# Reading a nanobody interface on a PadR-family regulator

A lone aspartate stands out from a largely nonpolar, helical patch on our target, a transcription regulator PadR N-terminal domain-containing protein. What should a nanobody bring to such a surface?

Target sequence: MDTEPHLKKFQKELAAGTVSLVLLAVLARSDEPLYGYQIAKRLEQTGDPLLGGRQSALYPVLRNLSAAGLAESHVEPSVAGPPRRYYRITALGRAVLDAWLATWNTTRDTVDSVLKGLPK

Starting nanobody: EVQLVESGGGVVQPGGSLRLSCAASGFTIGNESVHWVRQAPGKGPEWVSSILRTGGAILYADSVKGRFTISRDNSKNTLYLQMNSLRPEDTALYYCARTGPPGGGLDTLAGLFNYSSQGTLVTVSS

Modelled complex:
Amino acid sequence: MDTEPHLKKFQKELAAGTVSLVLLAVLARSDEPLYGYQIAKRLEQTGDPLLGGRQSALYPVLRNLSAAGLAESHVEPSVAGPPRRYYRITALGRAVLDAWLATWNTTRDTVDSVLKGLPK
Amino acid sequence: EVQLVESGGGVVQPGGSLRLSCAASGFTIGNESVHWVRQAPGKGPEWVSSILRTGGAILYADSVKGRFTISRDNSKNTLYLQMNSLRPEDTALYYCARTGPPGGGLDTLAGLFNYSSQGTLVTVSS
């Protein structure tokens, strides 16, 4: 029995449910605006390939965060190369992140409680 | 059952003031981040202000900063919005709201917040 398709589906579902939280937190932890490569690089440093690694996979999520007003962006012209789009968290984004962290903590505790006792 | 009920709207001239109230039931207002959101006629929702659960920090949209003051009275389980120096652009239906869950489908402000009533109308006109 091949379990790999089920594992990939589960990993995709986990990422879909958490990626907005993770990206918003990455922006909130930075004092400076970040462009897509910098965001992807910070996600890679967590060692979790399910949430990051490819810059192009992050842009739909960043667009949705911007459309919802949780992040804002600006384009910086470049003297020699193409312009870069930088993102930063908004005041609304900080307010929403604060509430989402509370929700995440409750969810984490609930899941861990149900999973307690299963082999690691 | 969670409810948030707004009151205090009305018609006021530019430069005037109004104070909105939001009575909460079914939860303790000091334990959650709570928000004011407004919707002008023919437009989508616009976030106005929040008071956070963590430390009670207060945040405002740039369009209202310096003119509006959010506060809460935990003994009355009530959120307030004091609106001064009102402008015609502040005309909107004002809601108080709790934060909605994270996840996919957050492509508008409407999906970020949980509302439980119809809001209170503020009209600023000469």

Every structure and binding outcome here is a computed prediction, with no experimental measurement behind it. Numbering runs sequentially along each chain rather than by an antibody scheme, and residues belong to the binder unless marked as the target's.

In the starting model, Ser33, Arg53 and Thr54 all hydrogen bond to that aspartate, target Asp98. Framework residues Trp47 and Leu59 rest against the same helix, while the long third binding loop, CDR3, reaches target Ala68, Leu70, Val96, Ala99 and Trp100. We compare each mutant with the baseline, the best design so far.

## 1. p.Gly104Ala

Problem: What happens when p.Gly104Ala adds a methyl group within a run of glycines in CDR3?

Solution: Predicted affinity is higher, and the mutant becomes the baseline. Neither residue keeps a lasting contact with the target, so contacts do not explain the gain. Alanine may limit the flexibility of the loop.

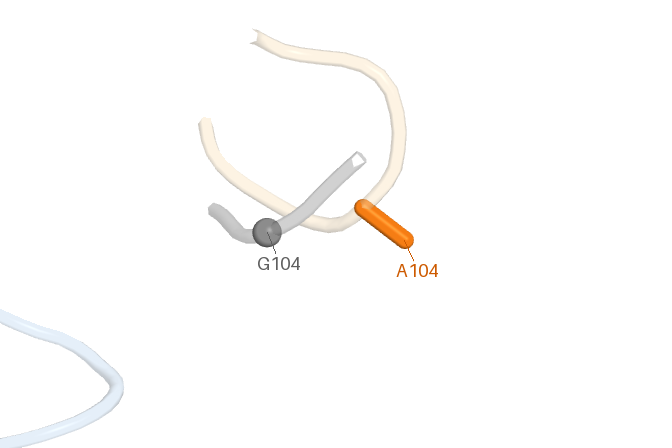
The p.Gly104Ala site, with the old binder overlaid on the new pose, the old side chain gray and the new orange; target residues, blue in close-ups, are too distant to appear. Dashes in these pictures mark polar contacts in a single prediction; the description keeps to bonds found in a majority of the models.

## 2. p.Ser33Gly

Problem: How does the design respond when p.Ser33Gly removes a small polar side chain from CDR1?

Solution: The mutant scores below the baseline, so serine stays. Glycine has no hydroxyl to hydrogen bond with target Asp98, and that loss probably outweighs a new contact between Pro102 and target Thr103.

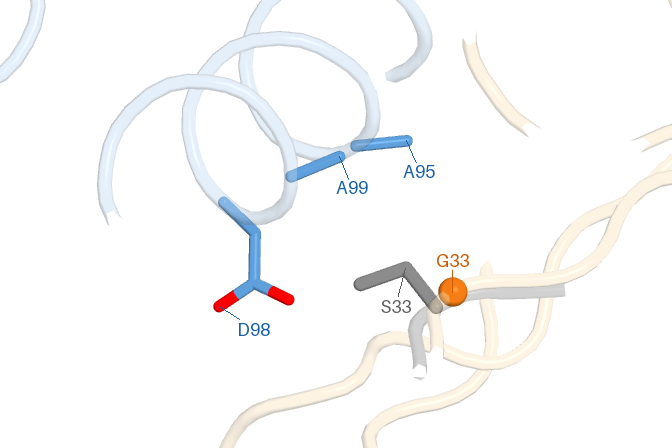
The p.Ser33Gly site with target Ala95, Asp98 and Ala99.

## 3. p.Arg53Met

Problem: In CDR2, p.Arg53Met keeps a long side chain but makes it neutral. What do you expect?

Solution: This is a poorer predicted binder, and arginine is retained. Methionine still lies against target Ala102, and its backbone still bonds to target Asp98. Gone are the salt bridge to that aspartate and the hydrogen bond to the aspartate's backbone, which suggests that arginine's charged tip matters beyond its reach.

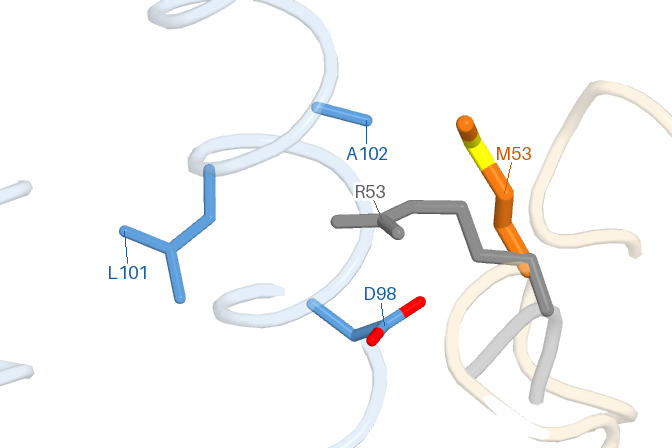
The p.Arg53Met site with target Asp98, Leu101 and Ala102.

## 4. p.Leu52Phe

Problem: Next door, p.Leu52Phe introduces an aromatic ring. Which way does the prediction move?

Solution: The mutant underperforms in silico and is set aside. Leucine sits against target Ala95 and Asp98. Phenylalanine touches both and adds target Arg94, which Leu59 then loses, while Ser33 picks up target Ala99. The ring may be crowding its neighbour, so its extra contact comes at a price.

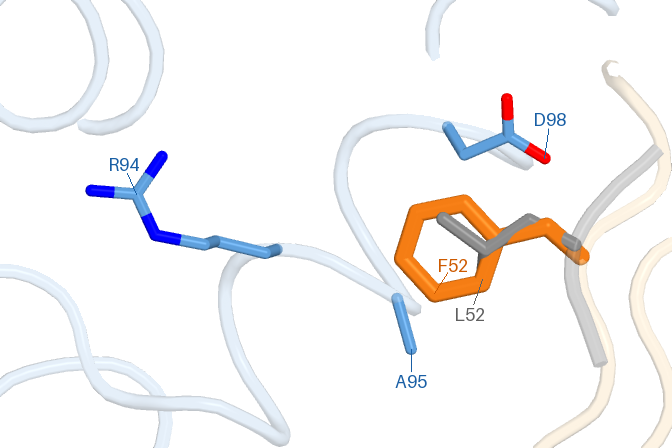
The p.Leu52Phe site with target Arg94, Ala95 and Asp98.

## 5. p.Leu52Thr

Problem: What if the same position becomes smaller and more polar, through p.Leu52Thr?

Solution: Predicted affinity is about the same, and the baseline keeps leucine. Threonine stays against target Asp98 but lets go of target Ala95, and Ser33 again gains target Ala99. Position 52 seems to accept a smaller side chain more readily than a larger one.

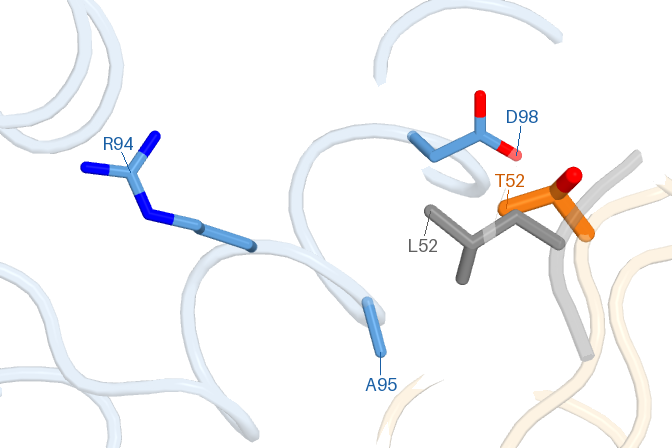
The p.Leu52Thr site with target Arg94, Ala95 and Asp98.

## 6. p.Thr99Ile

Problem: Near the start of CDR3, p.Thr99Ile exchanges a polar branched residue for a nonpolar one. Does it matter?

Solution: The mutant scores about level with the baseline and is not carried forward. Both side chains nestle against target Val96 and Ala99, so isoleucine finds no new partner. Elsewhere, Leu106 replaces Leu112 against target Ala68, apparently an even trade.

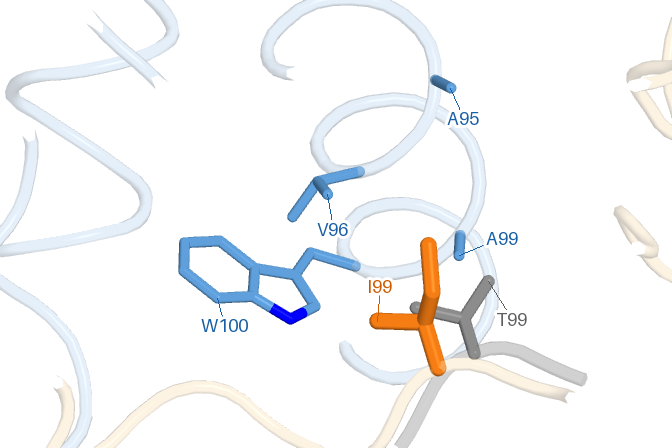
The p.Thr99Ile site with target Ala95, Val96, Ala99 and Trp100.

## 7. p.Thr54Glu

Problem: What follows when p.Thr54Glu places a negative charge in CDR2?

Solution: Predicted affinity hardly moves, and threonine remains. Glutamate makes no persistent contact, so threonine's hydrogen bond to target Asp98 disappears, as does the one from the Arg53 backbone. The contacts do not explain why this costs so little; perhaps the bonds around the aspartate differ in value.

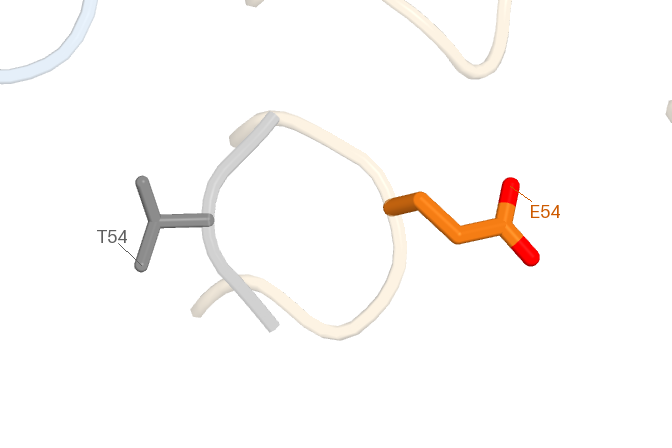
The p.Thr54Glu site, with the old binder overlaid on the new pose and no target residue near enough to draw.

## 8. p.Gly100Ala

Problem: The substitution p.Gly100Ala falls just before two prolines in CDR3. How does it fare?

Solution: The mutant is expected to be a stronger binder and becomes the baseline, with Ala104 retained. In the previous baseline, Gly100 only grazes target Trp100. Alanine forms a backbone hydrogen bond to it, as glycine does in the starting model, and Leu112 gains target Leu92. Because the bond uses the main chain, the methyl group plausibly acts by steadying the loop's shape.

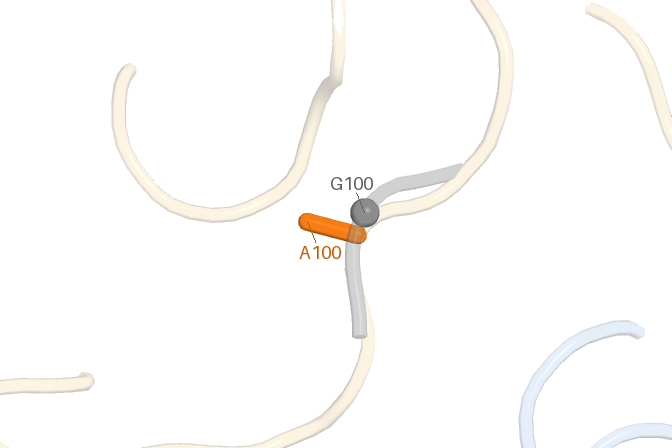
The p.Gly100Ala site, with no target residue near enough to draw.

## 9. p.Ser33Arg

Problem: Back in CDR1, p.Ser33Arg supplies a long, positively charged side chain. What is your prediction?

Solution: Predicted affinity is far lower, and the baseline stands. Arginine replaces serine's hydrogen bond to target Asp98 with a salt bridge and presses against that residue and target Ala99. Meanwhile, Arg53 loses two hydrogen bonds with the aspartate and its contact with target Ala102. The two arginines probably compete for space around one partner, so a complementary charge disrupts an existing network.

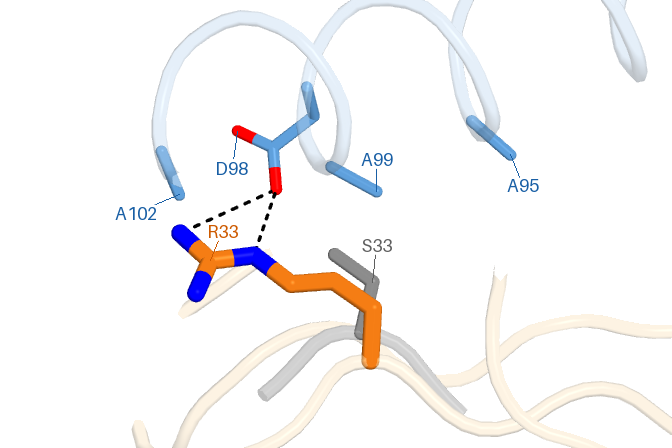
The p.Ser33Arg site with target Ala95, Asp98, Ala99 and Ala102.

## 10. p.Leu52Phe with Ala100

Problem: How does p.Leu52Phe behave now that the baseline carries Ala100?

Solution: It scores far below the baseline, so leucine stays. The ring again adds target Arg94 to leucine's contacts. This time Leu59 loses both target Arg94 and Ala95 and meets target Ala91 instead. Seeing Leu59 disturbed in both backgrounds strengthens the inference that phenylalanine is too bulky here.

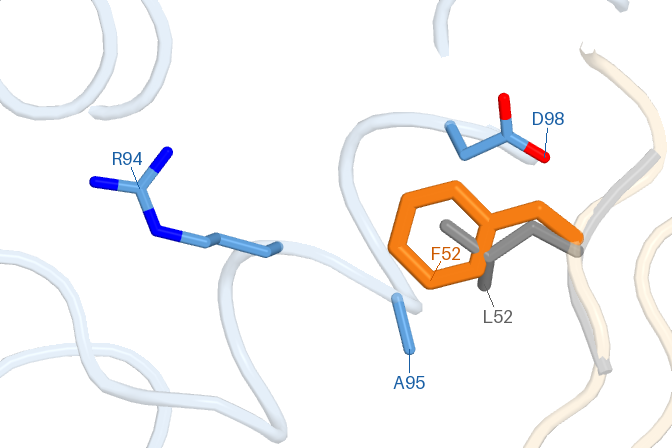
The p.Leu52Phe site with target Arg94, Ala95 and Asp98.

## 11. p.Leu109Ser

Problem: Further along CDR3, p.Leu109Ser swaps a hydrophobic side chain for a short polar one. What results?

Solution: The mutant is expected to be a weaker binder and is dropped. Leucine leans on target Leu92, whereas serine merely brushes target Ala67 and Ala68. Asp107 also parts from target Asn64. A likely cause is the loss of nonpolar surface buried between the two leucines.

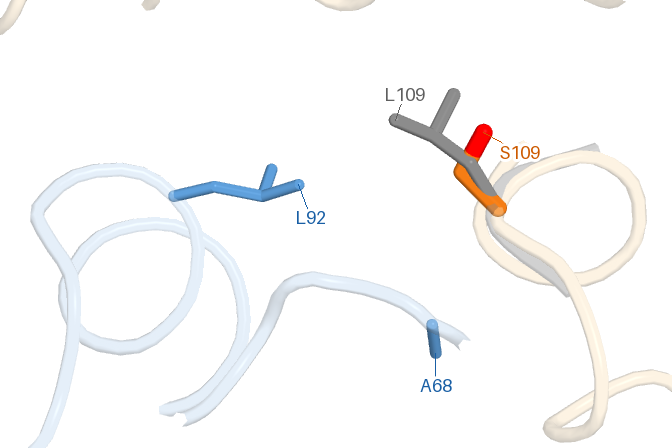
The p.Leu109Ser site with target Ala68 and Leu92.

## 12. p.Ser33Thr

Problem: With p.Ser33Thr, the CDR1 side chain grows by a methyl group. Where does this mutant land?

Solution: It outperforms the baseline in silico and takes its place, keeping both alanine substitutions. Threonine preserves the hydrogen bond to target Asp98 and also fits against target Ala95 and Ala99. It seems to offer the hydroxyl that glycine lacks without the bulk of arginine. Further away, Phe113 meets target Leu92, and Ala104 settles against target Ala16 with a hydrogen bond between their backbones, though these contacts need not contribute to the gain.

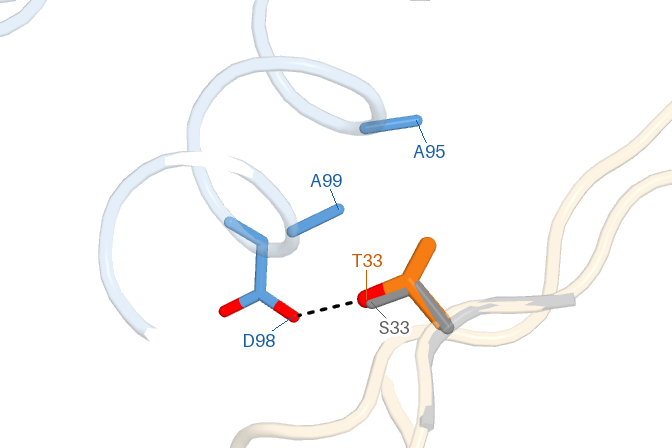
The p.Ser33Thr site with target Ala95, Asp98 and Ala99.

## 13. p.Leu112Ile

Problem: Late in CDR3, p.Leu112Ile moves a side chain's branch point. What effect does shape alone have?

Solution: The two designs perform about equally in silico, and leucine is kept. Isoleucine holds on to target Ala68 and Leu70 but gives up target Leu92. That contact may be dispensable because other binder residues also cover this leucine.

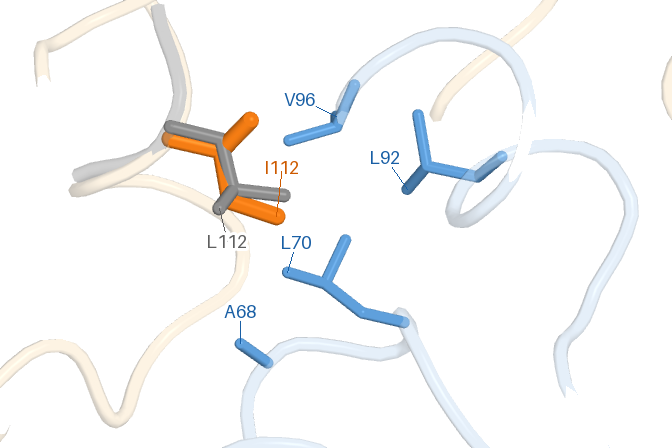
The p.Leu112Ile site with target Ala68, Leu70, Leu92 and Val96.

## 14. p.Ala104Ser

Problem: What does p.Ala104Ser do by adding a hydroxyl to the glycine-rich stretch of CDR3?

Solution: It leaves predicted affinity essentially unchanged, and alanine stays. Serine has no stable partner, losing both the side-by-side fit and the backbone hydrogen bond with target Ala16. Those contacts therefore seem to count for little, consistent with alanine's earlier advantage over glycine arising without them.

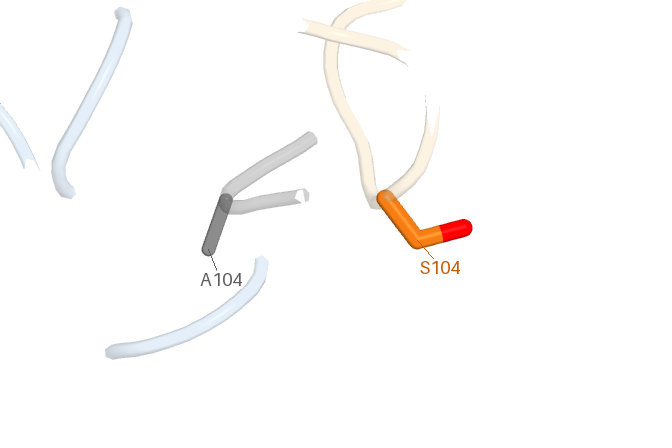
The p.Ala104Ser site, with the old binder overlaid on the new pose and no target residue near enough to draw.

## 15. p.Ala100Leu

Problem: How does CDR3 respond to the larger hydrophobic side chain of p.Ala100Leu?

Solution: The mutant is a comparable predicted binder, so the baseline holds. Both residues bond to target Trp100 through the backbone. Leu112 gains target Val96, while Ala104 loses its hydrogen bond to target Ala16. Leucine's side chain adds no contact, suggesting that backbone shape matters more here than size.

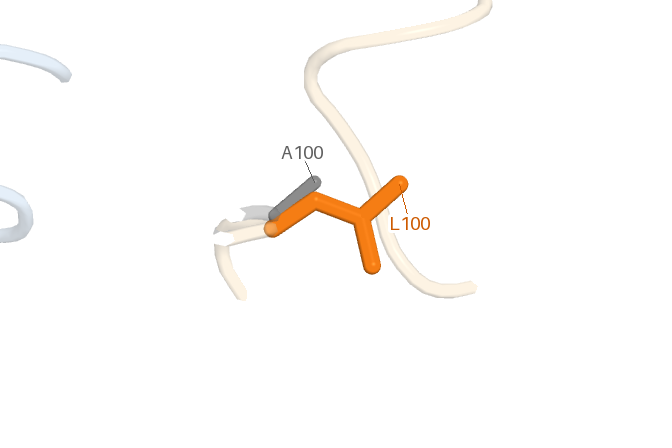
The p.Ala100Leu site, with no target residue near enough to draw.

## What this target wants from a binder

The best design overall is mutant 12, which combines p.Ser33Thr, p.Gly100Ala and p.Gly104Ala. It scores far above the starting nanobody, and its interface is modelled with confidence.

Final sequence: EVQLVESGGGVVQPGGSLRLSCAASGFTIGNETVHWVRQAPGKGPEWVSSILRTGGAILYADSVKGRFTISRDNSKNTLYLQMNSLRPEDTALYYCARTAPPGAGLDTLAGLFNYSSQGTLVTVSS

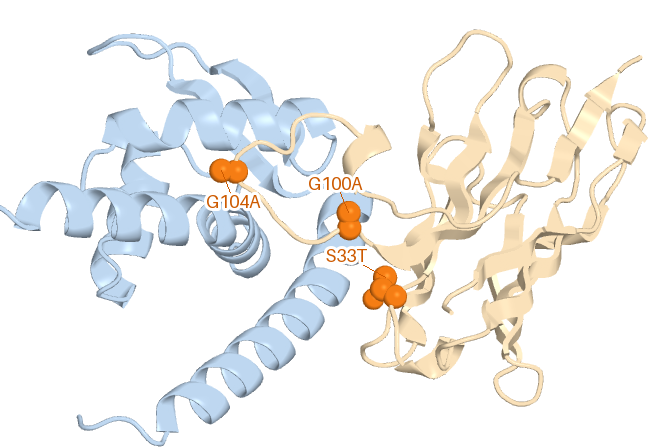
The whole final complex, with the target pale blue, the binder pale orange and the side chains that differ from the start as orange spheres.

Around target Asp98, the predictions favor a closely fitted polar network. Position 33 does best with a small hydroxyl-bearing residue, especially threonine, which also reaches the flanking target alanines. Arginine at 53 supplies the salt bridge, while position 54 appears more forgiving. Leucine or threonine suits position 52, apparently leaving room for Leu59.

On the nonpolar surface, the predictions favor leucine over serine at 109, against target Leu92. They accept leucine or isoleucine at 112, against target Ala68 and Leu70, and threonine or isoleucine at 99. At binder positions 100 and 104, alanine is preferred to glycine, probably for loop shape, and the larger residues tried add nothing.

The changes to avoid, by these predictions, are glycine or arginine at 33, phenylalanine at 52, methionine at 53 and serine at 109. The largest predicted losses come with bulky residues that gain a contact while a neighbour loses its own, so judge each substitution by what happens around it as well.